# Shaping a nanobody against a PRC-barrel protein

The target was a PRC-barrel domain-containing protein from the TACK group of archaea, possibly a single domain of a longer chain. The binder was a nanobody of 126 residues, numbered here sequentially rather than by an antibody scheme.

Target sequence: MSSQEEETRTAYGFSIGDKVITDLGVLGTVEDIIDVQGKPYLLIRWKNKSKGAYGFEEIKRYGIKRAPS

Starting nanobody: QVQLQESGGGLVQAGGSLRLSCAASERLSDISYVGWFRQGPGKEREFAAAIRWGSGSTYYADSVKGRFTISRDNDKNTVYLQMNSLKPDDTAVYYCAAGDVTFFLNRLYEKLYDYWGQGTQVTVSS

Co-folded model of the target and the binder:
Amino acid sequence: MSSQEEETRTAYGFSIGDKVITDLGVLGTVEDIIDVQGKPYLLIRWKNKSKGAYGFEEIKRYGIKRAPS
Amino acid sequence: QVQLQESGGGLVQAGGSLRLSCAASERLSDISYVGWFRQGPGKEREFAAAIRWGSGSTYYADSVKGRFTISRDNDKNTVYLQMNSLKPDDTAVYYCAAGDVTFFLNRLYEKLYDYWGQGTQVTVSS
């Protein structure tokens, strides 16, 4: 039985809590999924502690994909 | 790690001006944003203005454009919010917030800001 399924939001194949990696090997974690003008965006915290918001175009541009958890 | 201290709040008549300050305890980086958020009585906290520390680029909510000006002083590690033509609807607790943002998106959302001041009250009387 999956835990937190009712409370877990997803967007673009990512869930809150997922570990992610860019094409350049930069690691981060999806901290939240927010709505920006009707579109979902991933809030990702990177290893250097900075954050950013990533929609469909940004995910493609930076090659953001799930990393092994 | 970054501590923020607001000052400059107070009571002012409608049409008047106030200048808020936000002093940061450490040097801010080129990718840092400093923003002002406000919470009026019975309302949710909302974005007012932000500045990107490195470039000086500024961003404003529609409700304050043309009346509020955000600026920074790199030497004093301080951000200012000049508030002109104040209205009773501007009455709120004003919070300074800061965060490091790697990519240029969504500086309007408070979830991008990791460090918050305790707030300063601005009251605009009619």
């Amino acid at each position: 039985m999956s835990s937190q399924e009712e409370e877990t939001r997803t967007a673009y194949g990512f869930s809150i809590g997922d570990k992610v990696i860019t094409d350049l090997g930069v690691l981060g974690t999806v901290e939240d999924i927010i709505d920006v003008q009707g579109k979902p965006y991933l809030l990702i915290r990177w290893k250097n502690k900075s954050k950013g918001a990533y929609g469909f175009e940004e995910i493609k541009r930076y090659g953001i994909k799930r990393a092994p958890s | 790690q970054v501590q923020l201290q607001e000052s400059g709040g107070g009571l002012v008549q409608a049409g008047g001006s106030l200048r808020l300050s936000c002093a940061a305890s450490e040097r801010l980086s080129d990718i840092s944003y400093v923003g002002w958020f406000r919470q009026g009585p019975g309302k949710e906290r909302e974005f007012a203005a932000a500045i990107r520390w490195g470039s000086g680029s500024t961003y404003y909510a529609d409700s304050v454009k043309g009346r509020f000006t955000i600026s920074r002083d790199n030497d004093k590690n301080t951000v200012y919010l000049q508030m002109n033509s104040l209205k009773p609807d501007d009455t709120a607790v004003y919070y300074c917030a800061a965060g490091d943002v790697t990519f240029f998106l969504n500086r309007l959302y408070e979830k991008l800001y990791d460090y918050w001041g305790q707030g300063t009250q601005v009251t605009v009387s009619s």

The target's site lay mostly on strands, which carried D32, I34, V36, L43, R45, W46 and the stretch from K49 to Y54. N48 in a loop and the helical residues E58, R61 and Y62 completed it.

All structures were computed, and each binding outcome is a prediction drawn from the modelled interface, not a measurement. Every step swapped nanobody residues in the running best, initially the starting design, which had no reliable placement on the target.

## 1. Charge and size in CDR3

The swaps T102→K, F103→L and D114→N were together predicted to destabilize the complex. They added a positive charge, removed an aromatic ring and neutralized an acid. Neither version docked convincingly, so contacts could not explain the decline, and the starting design stayed.

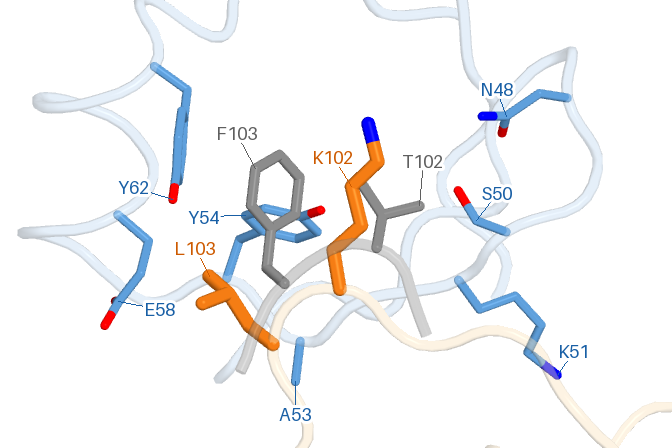
T102→K and F103→L near target S50, K51, Y54 and Y62, with old side chains in gray, new ones in orange and target residues in blue. Here and below, any dashes link polar atoms that lie close in one sampled model; the text goes by what most predictions agree on, which may be fewer bonds.

## 2. A hydroxyl at position 103

F103→Y was predicted to leave stability about the same. The swap kept the CDR3 ring and added a hydroxyl, but the pose remained uncertain, and phenylalanine was retained.

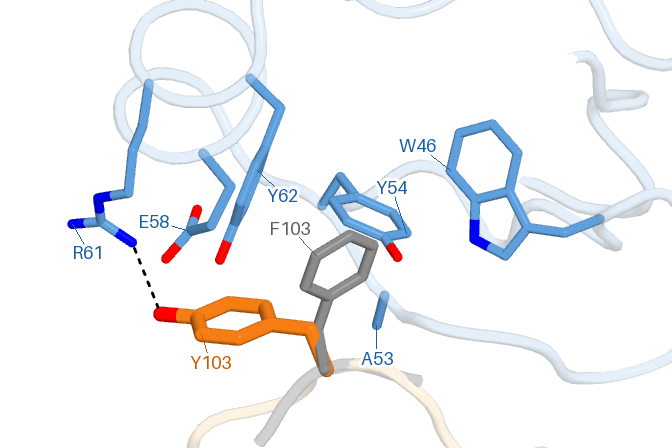
F103→Y with target Y54, E58, R61 and Y62.

## 3. The later part of CDR3

Combining N106→K, Y109→W and D114→N was predicted to destabilize the complex, and the set was dropped. As in step 1, the loop gained a lysine and lost an aspartate, though without a dependable pose no cause could be assigned.

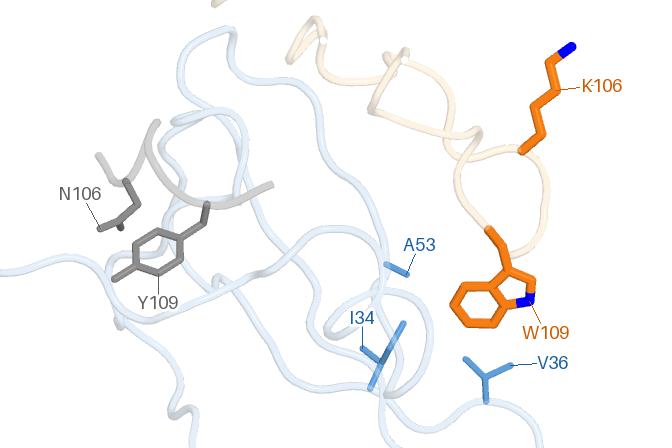
Y109→W and N106→K with target I34, V36 and A53.

## 4. A ring in CDR1

I31→F was predicted to make the complex less stable. A branched aliphatic side chain became a larger aromatic one, with no trustworthy contacts to interpret on either side. Isoleucine stayed.

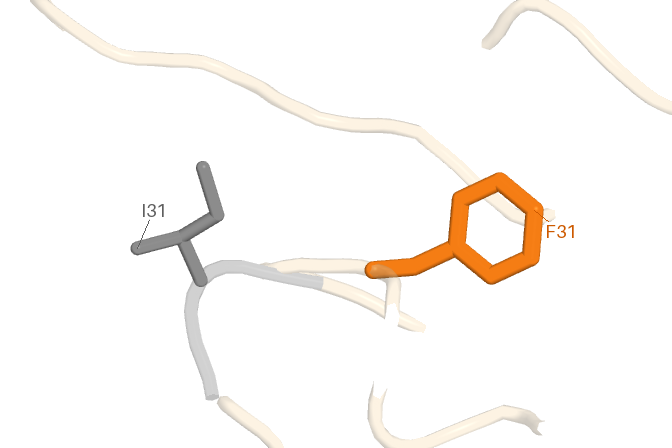
I31→F, with no target residue close enough to be drawn.

## 5. CDR2 and CDR3 together

With S57→R in CDR2 and V101→I and N106→D in CDR3, predicted stability was essentially unchanged. The two new, opposite charges and the extra methyl group left the placement unresolved, and none was kept.

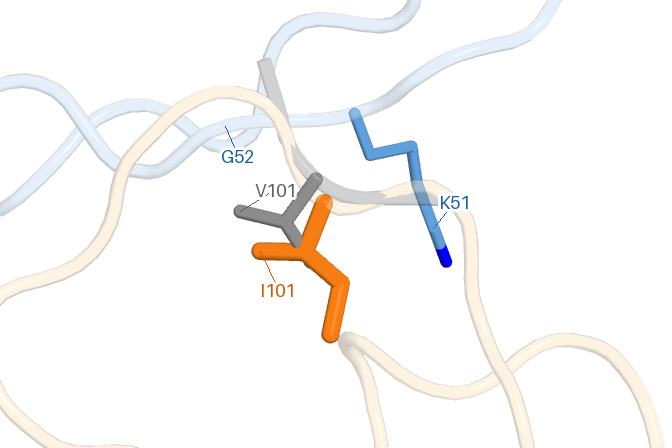
V101→I beside target K51 and G52.

## 6. Hydrophobic positions in CDR3

F103→W, L105→I and L112→K were jointly predicted to destabilize the complex. They enlarged a ring, shifted a branch point and put a charge in place of a leucine. Again no clear pose emerged to explain the result, and the starting design remained the running best.

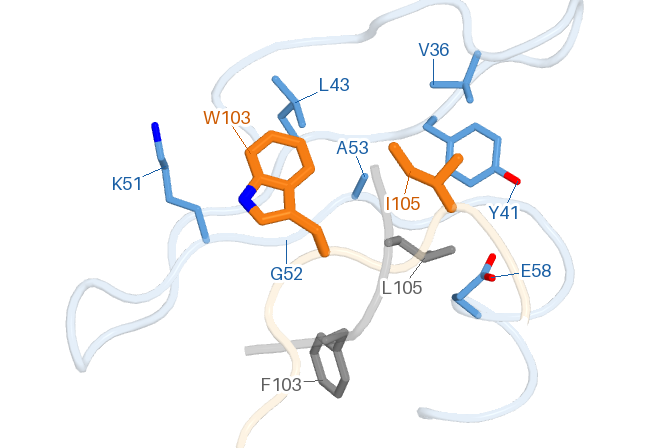
L105→I and F103→W with target V36, L43, A53 and E58.

## 7. Positions 100, 101 and 106

D100→N, V101→I and N106→H were predicted to stabilize the complex, and a well-defined pose appeared for the first time. The binder's N100 rested against target S50 and formed a backbone-to-backbone hydrogen bond with K51, the kind of link that joins neighbouring strands. I101 only grazed K51, while H106 lay against target A53 and hydrogen-bonded to its backbone.

The neutral amide and the histidine may have suited this stretch of backbone, but no swap could be credited alone. V101→I had also been part of the neutral step 5. All three entered the running best.

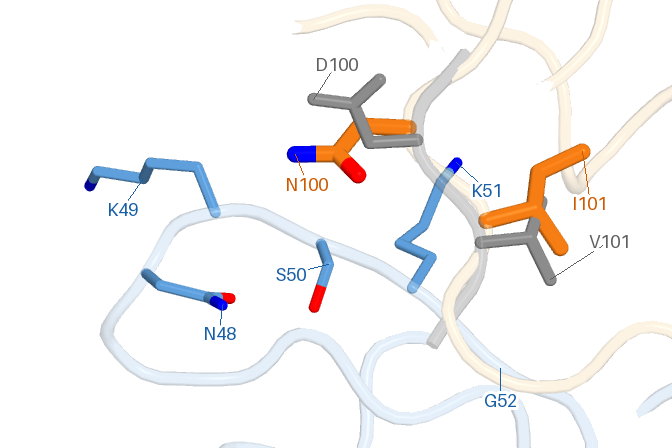
D100→N and V101→I along target N48, K49, S50, K51 and G52.

## 8. The end of CDR3

Y109→M, L112→E and D114→T were predicted to destabilize the complex severely, and were discarded. In the running best, the binder's Y109 had leaned on target V36, L112 had nestled against L43, K51 and G52, and D114 had formed salt bridges with R45 and K51.

The variant had no reliable pose. Placing a carboxylate against nonpolar surface while removing another from a basic patch plausibly contributed, although the effects could not be separated.

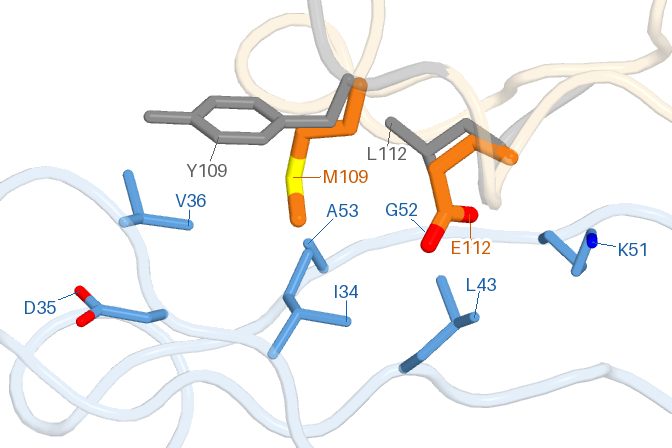
Y109→M and L112→E with target I34, V36, L43, K51 and G52.

## 9. Position 103 in the new background

F103→Y again made no appreciable difference to predicted stability. Both rings lay against target Y54 and E58, and the hydroxyl found no hydrogen-bond partner. The shared ring seemed to be the useful part, and F103 stayed.

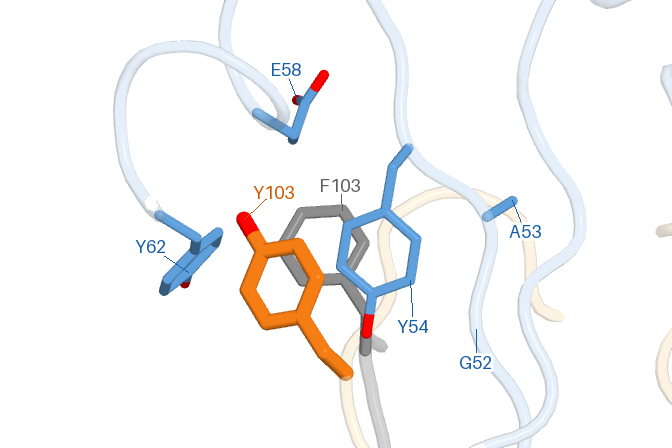
F103→Y with target A53, Y54, E58 and Y62.

## 10. The middle of CDR3

L105→R, L108→Y and Y109→I were predicted to stabilize the complex strongly. Neither leucine had held a steady target contact. Now the binder's R105 formed a salt bridge with E58 on the target helix, and Y108 brushed V36. I109 traded the tyrosine's packing on V36 for light touches on I34, V36 and A53.

The new charge pair was the most evident explanation, though it was not tested alone. All three swaps were carried forward, and in this design F103 lay against target Y54 and Y62.

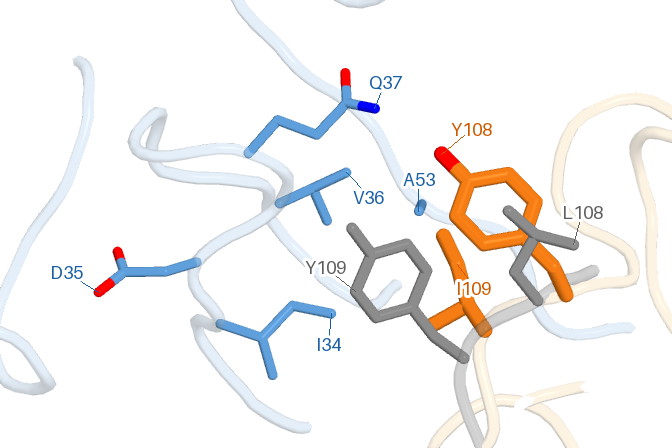
Y109→I and L108→Y near target I34, V36 and A53.

## 11. Positions 103, 105 and 114

The set F103→V, R105→Y and D114→E was predicted to destabilize the complex sharply. Valine still touched target Y54 but no longer reached Y62. Y105 packed against E58 and hydrogen-bonded to it, but could not supply the salt bridge. E114 kept the pairing with target R45 and lost the one with K51, suggesting that side-chain length mattered as well as charge. With three contacts altered at once, the cost could not be apportioned, and the running best stood.

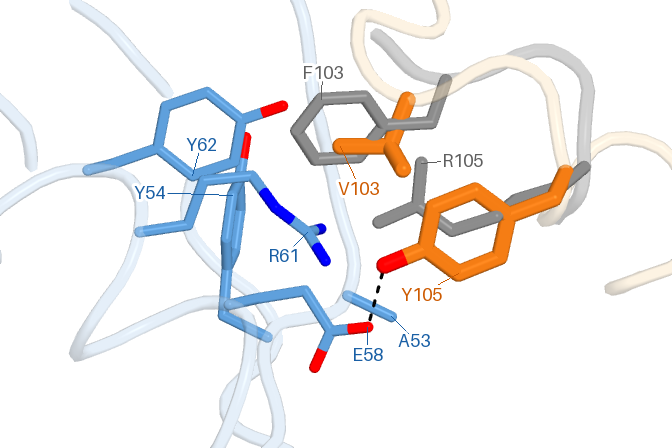
F103→V and R105→Y facing target Y54, E58, R61 and Y62.

## 12. Beta-branched side chains

N100→T, F103→I and I109→V were predicted to lower the stability of the complex, and were not kept. T100 preserved the contacts with target S50 and K51, I103 still met Y54 and Y62, and V109 settled on V36 alone.

The binder's unchanged T102 also shifted, giving up its hydrogen bond to S50 for packing there and a hydrogen bond to Y54. That rearrangement or the missing ring may have mattered, but the contacts offered no clear verdict.

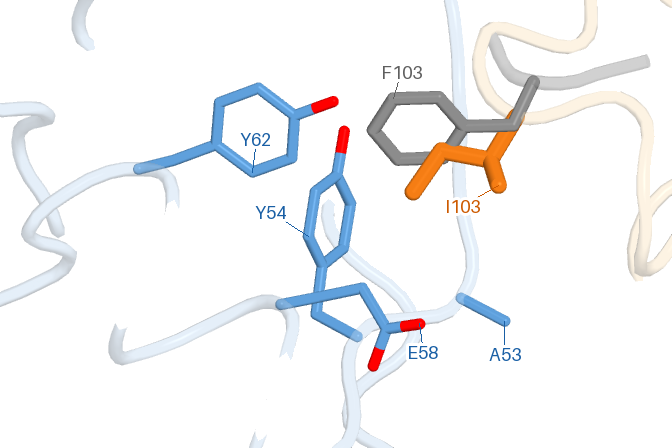
F103→I with target A53, Y54, E58 and Y62.

## 13. Bulk at position 102

On its own, T102→W was predicted to destabilize the complex. The threonine had hydrogen-bonded to target S50 and to the backbone of K51, in addition to a link between the two main chains. Tryptophan kept only that main-chain link and packed against target W46 and Y54. Aromatic packing apparently did not repay the loss of a small, well-placed hydroxyl, so T102 remained.

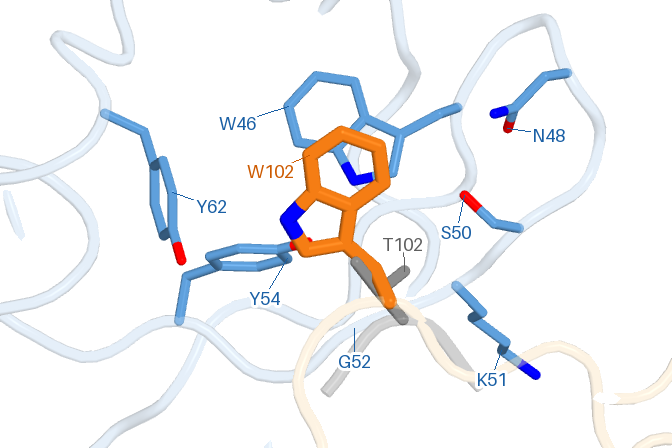
T102→W among target W46, S50, K51, G52 and Y54.

## 14. Position 33 in CDR1

The single swap Y33→A was predicted to stabilize the complex greatly, and it joined the running best. Neither residue had a steady contact with the target, yet the binder's T102 gained a hydrogen bond to the backbone of target G52. The effect was therefore probably indirect: removing the ring may have given CDR3 room to settle against the strand.

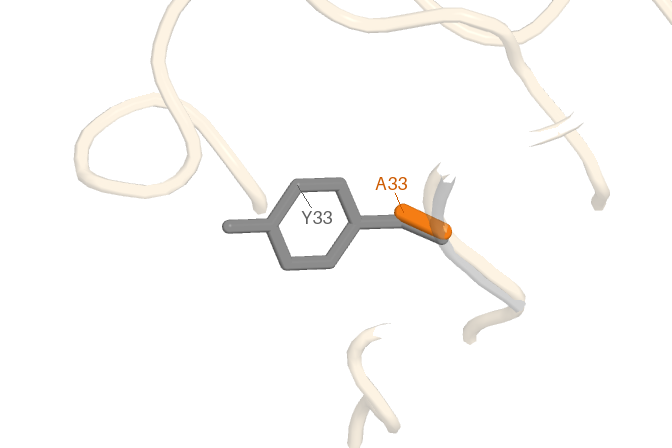
Y33→A, with no target residue near enough to be shown.

## 15. Positions 103, 111 and 112

F103→I, K111→P and L112→S were predicted to destabilize the complex markedly. The binder's K111 had formed a salt bridge with target D32, rested on L43 and hydrogen-bonded to K51 through its backbone. L112 had covered L43, K51 and G52, and F103 had met Y54 and Y62.

No dependable pose survived. Proline lacks a charge and restricts the backbone, while serine offers little nonpolar surface, so several supports probably failed together. The set was rejected.

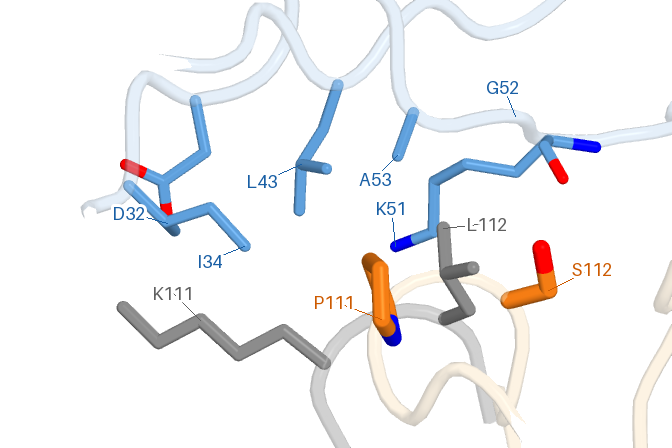
K111→P and L112→S with target D32, L43, K51 and G52.

## 16. Positions 101, 103 and 109

For I101→K, F103→W and I109→P, the prediction was a large destabilization, and the running best was unchanged. I101 had lightly touched target K51, F103 had lain against Y54 and Y62, and I109 had skimmed I34, V36 and A53. The variant could not be placed reliably. Repulsion from K51, crowding by the larger ring and a proline-distorted loop were all possible causes.

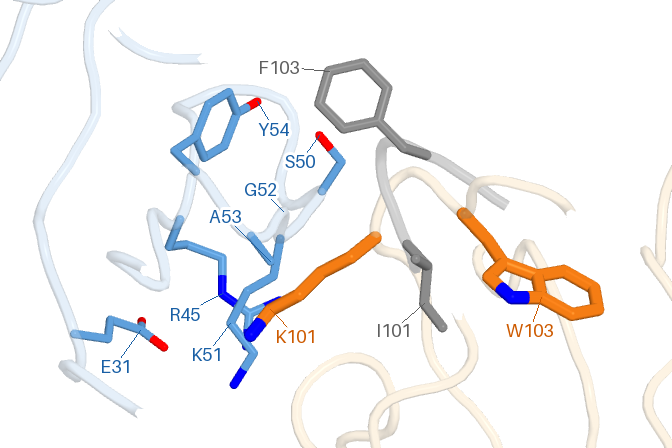
F103→W and I101→K with target R45, K51, A53 and Y54.

## What the target wanted

The best design overall came from step 14 and carried Y33→A, D100→N, V101→I, L105→R, N106→H, L108→Y and Y109→I. It had a confidently modelled interface and was predicted to form a far more stable complex than the start.

Final nanobody: QVQLQESGGGLVQAGGSLRLSCAASERLSDISAVGWFRQGPGKEREFAAAIRWGSGSTYYADSVKGRFTISRDNDKNTVYLQMNSLKPDDTAVYYCAAGNITFFRHRYIEKLYDYWGQGTQVTVSS

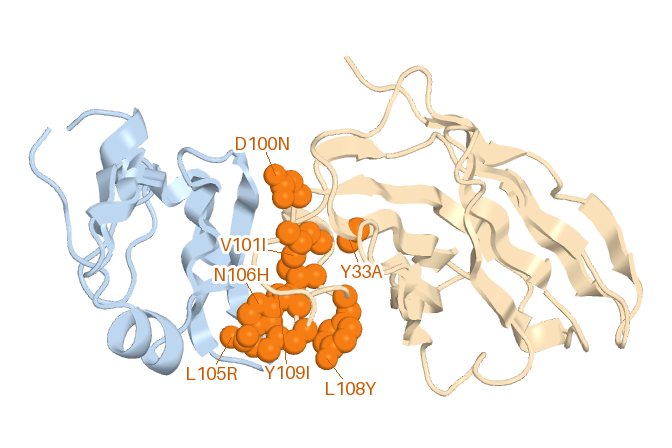
The whole final complex, with the target in pale blue, the binder in pale orange and side chains that differ from the start as orange spheres.

The predictions favored a CDR3 laid along target S50 to A53, with backbone hydrogen bonds from N100 and T102, a small hydroxyl side chain at 102 and H106 resting on A53. Around that core they favored phenylalanine at 103 against Y54 and Y62, with tyrosine tolerated in earlier backgrounds, and a hydrophobic L112 against L43. Three charges complemented the target: R105 for E58, despite the like charge of nearby R61, K111 for D32, and the short D114 for both R45 and K51. Away from the contacts, alanine was preferred to tyrosine at 33.

The clearest thing to avoid was a bulky ring in place of T102. On the weaker evidence of combined swaps, the predictions also disfavored aliphatic residues or tryptophan at 103, polar or charged residues at 112, proline at 109 or 111, and the loss of any of the three charge pairings.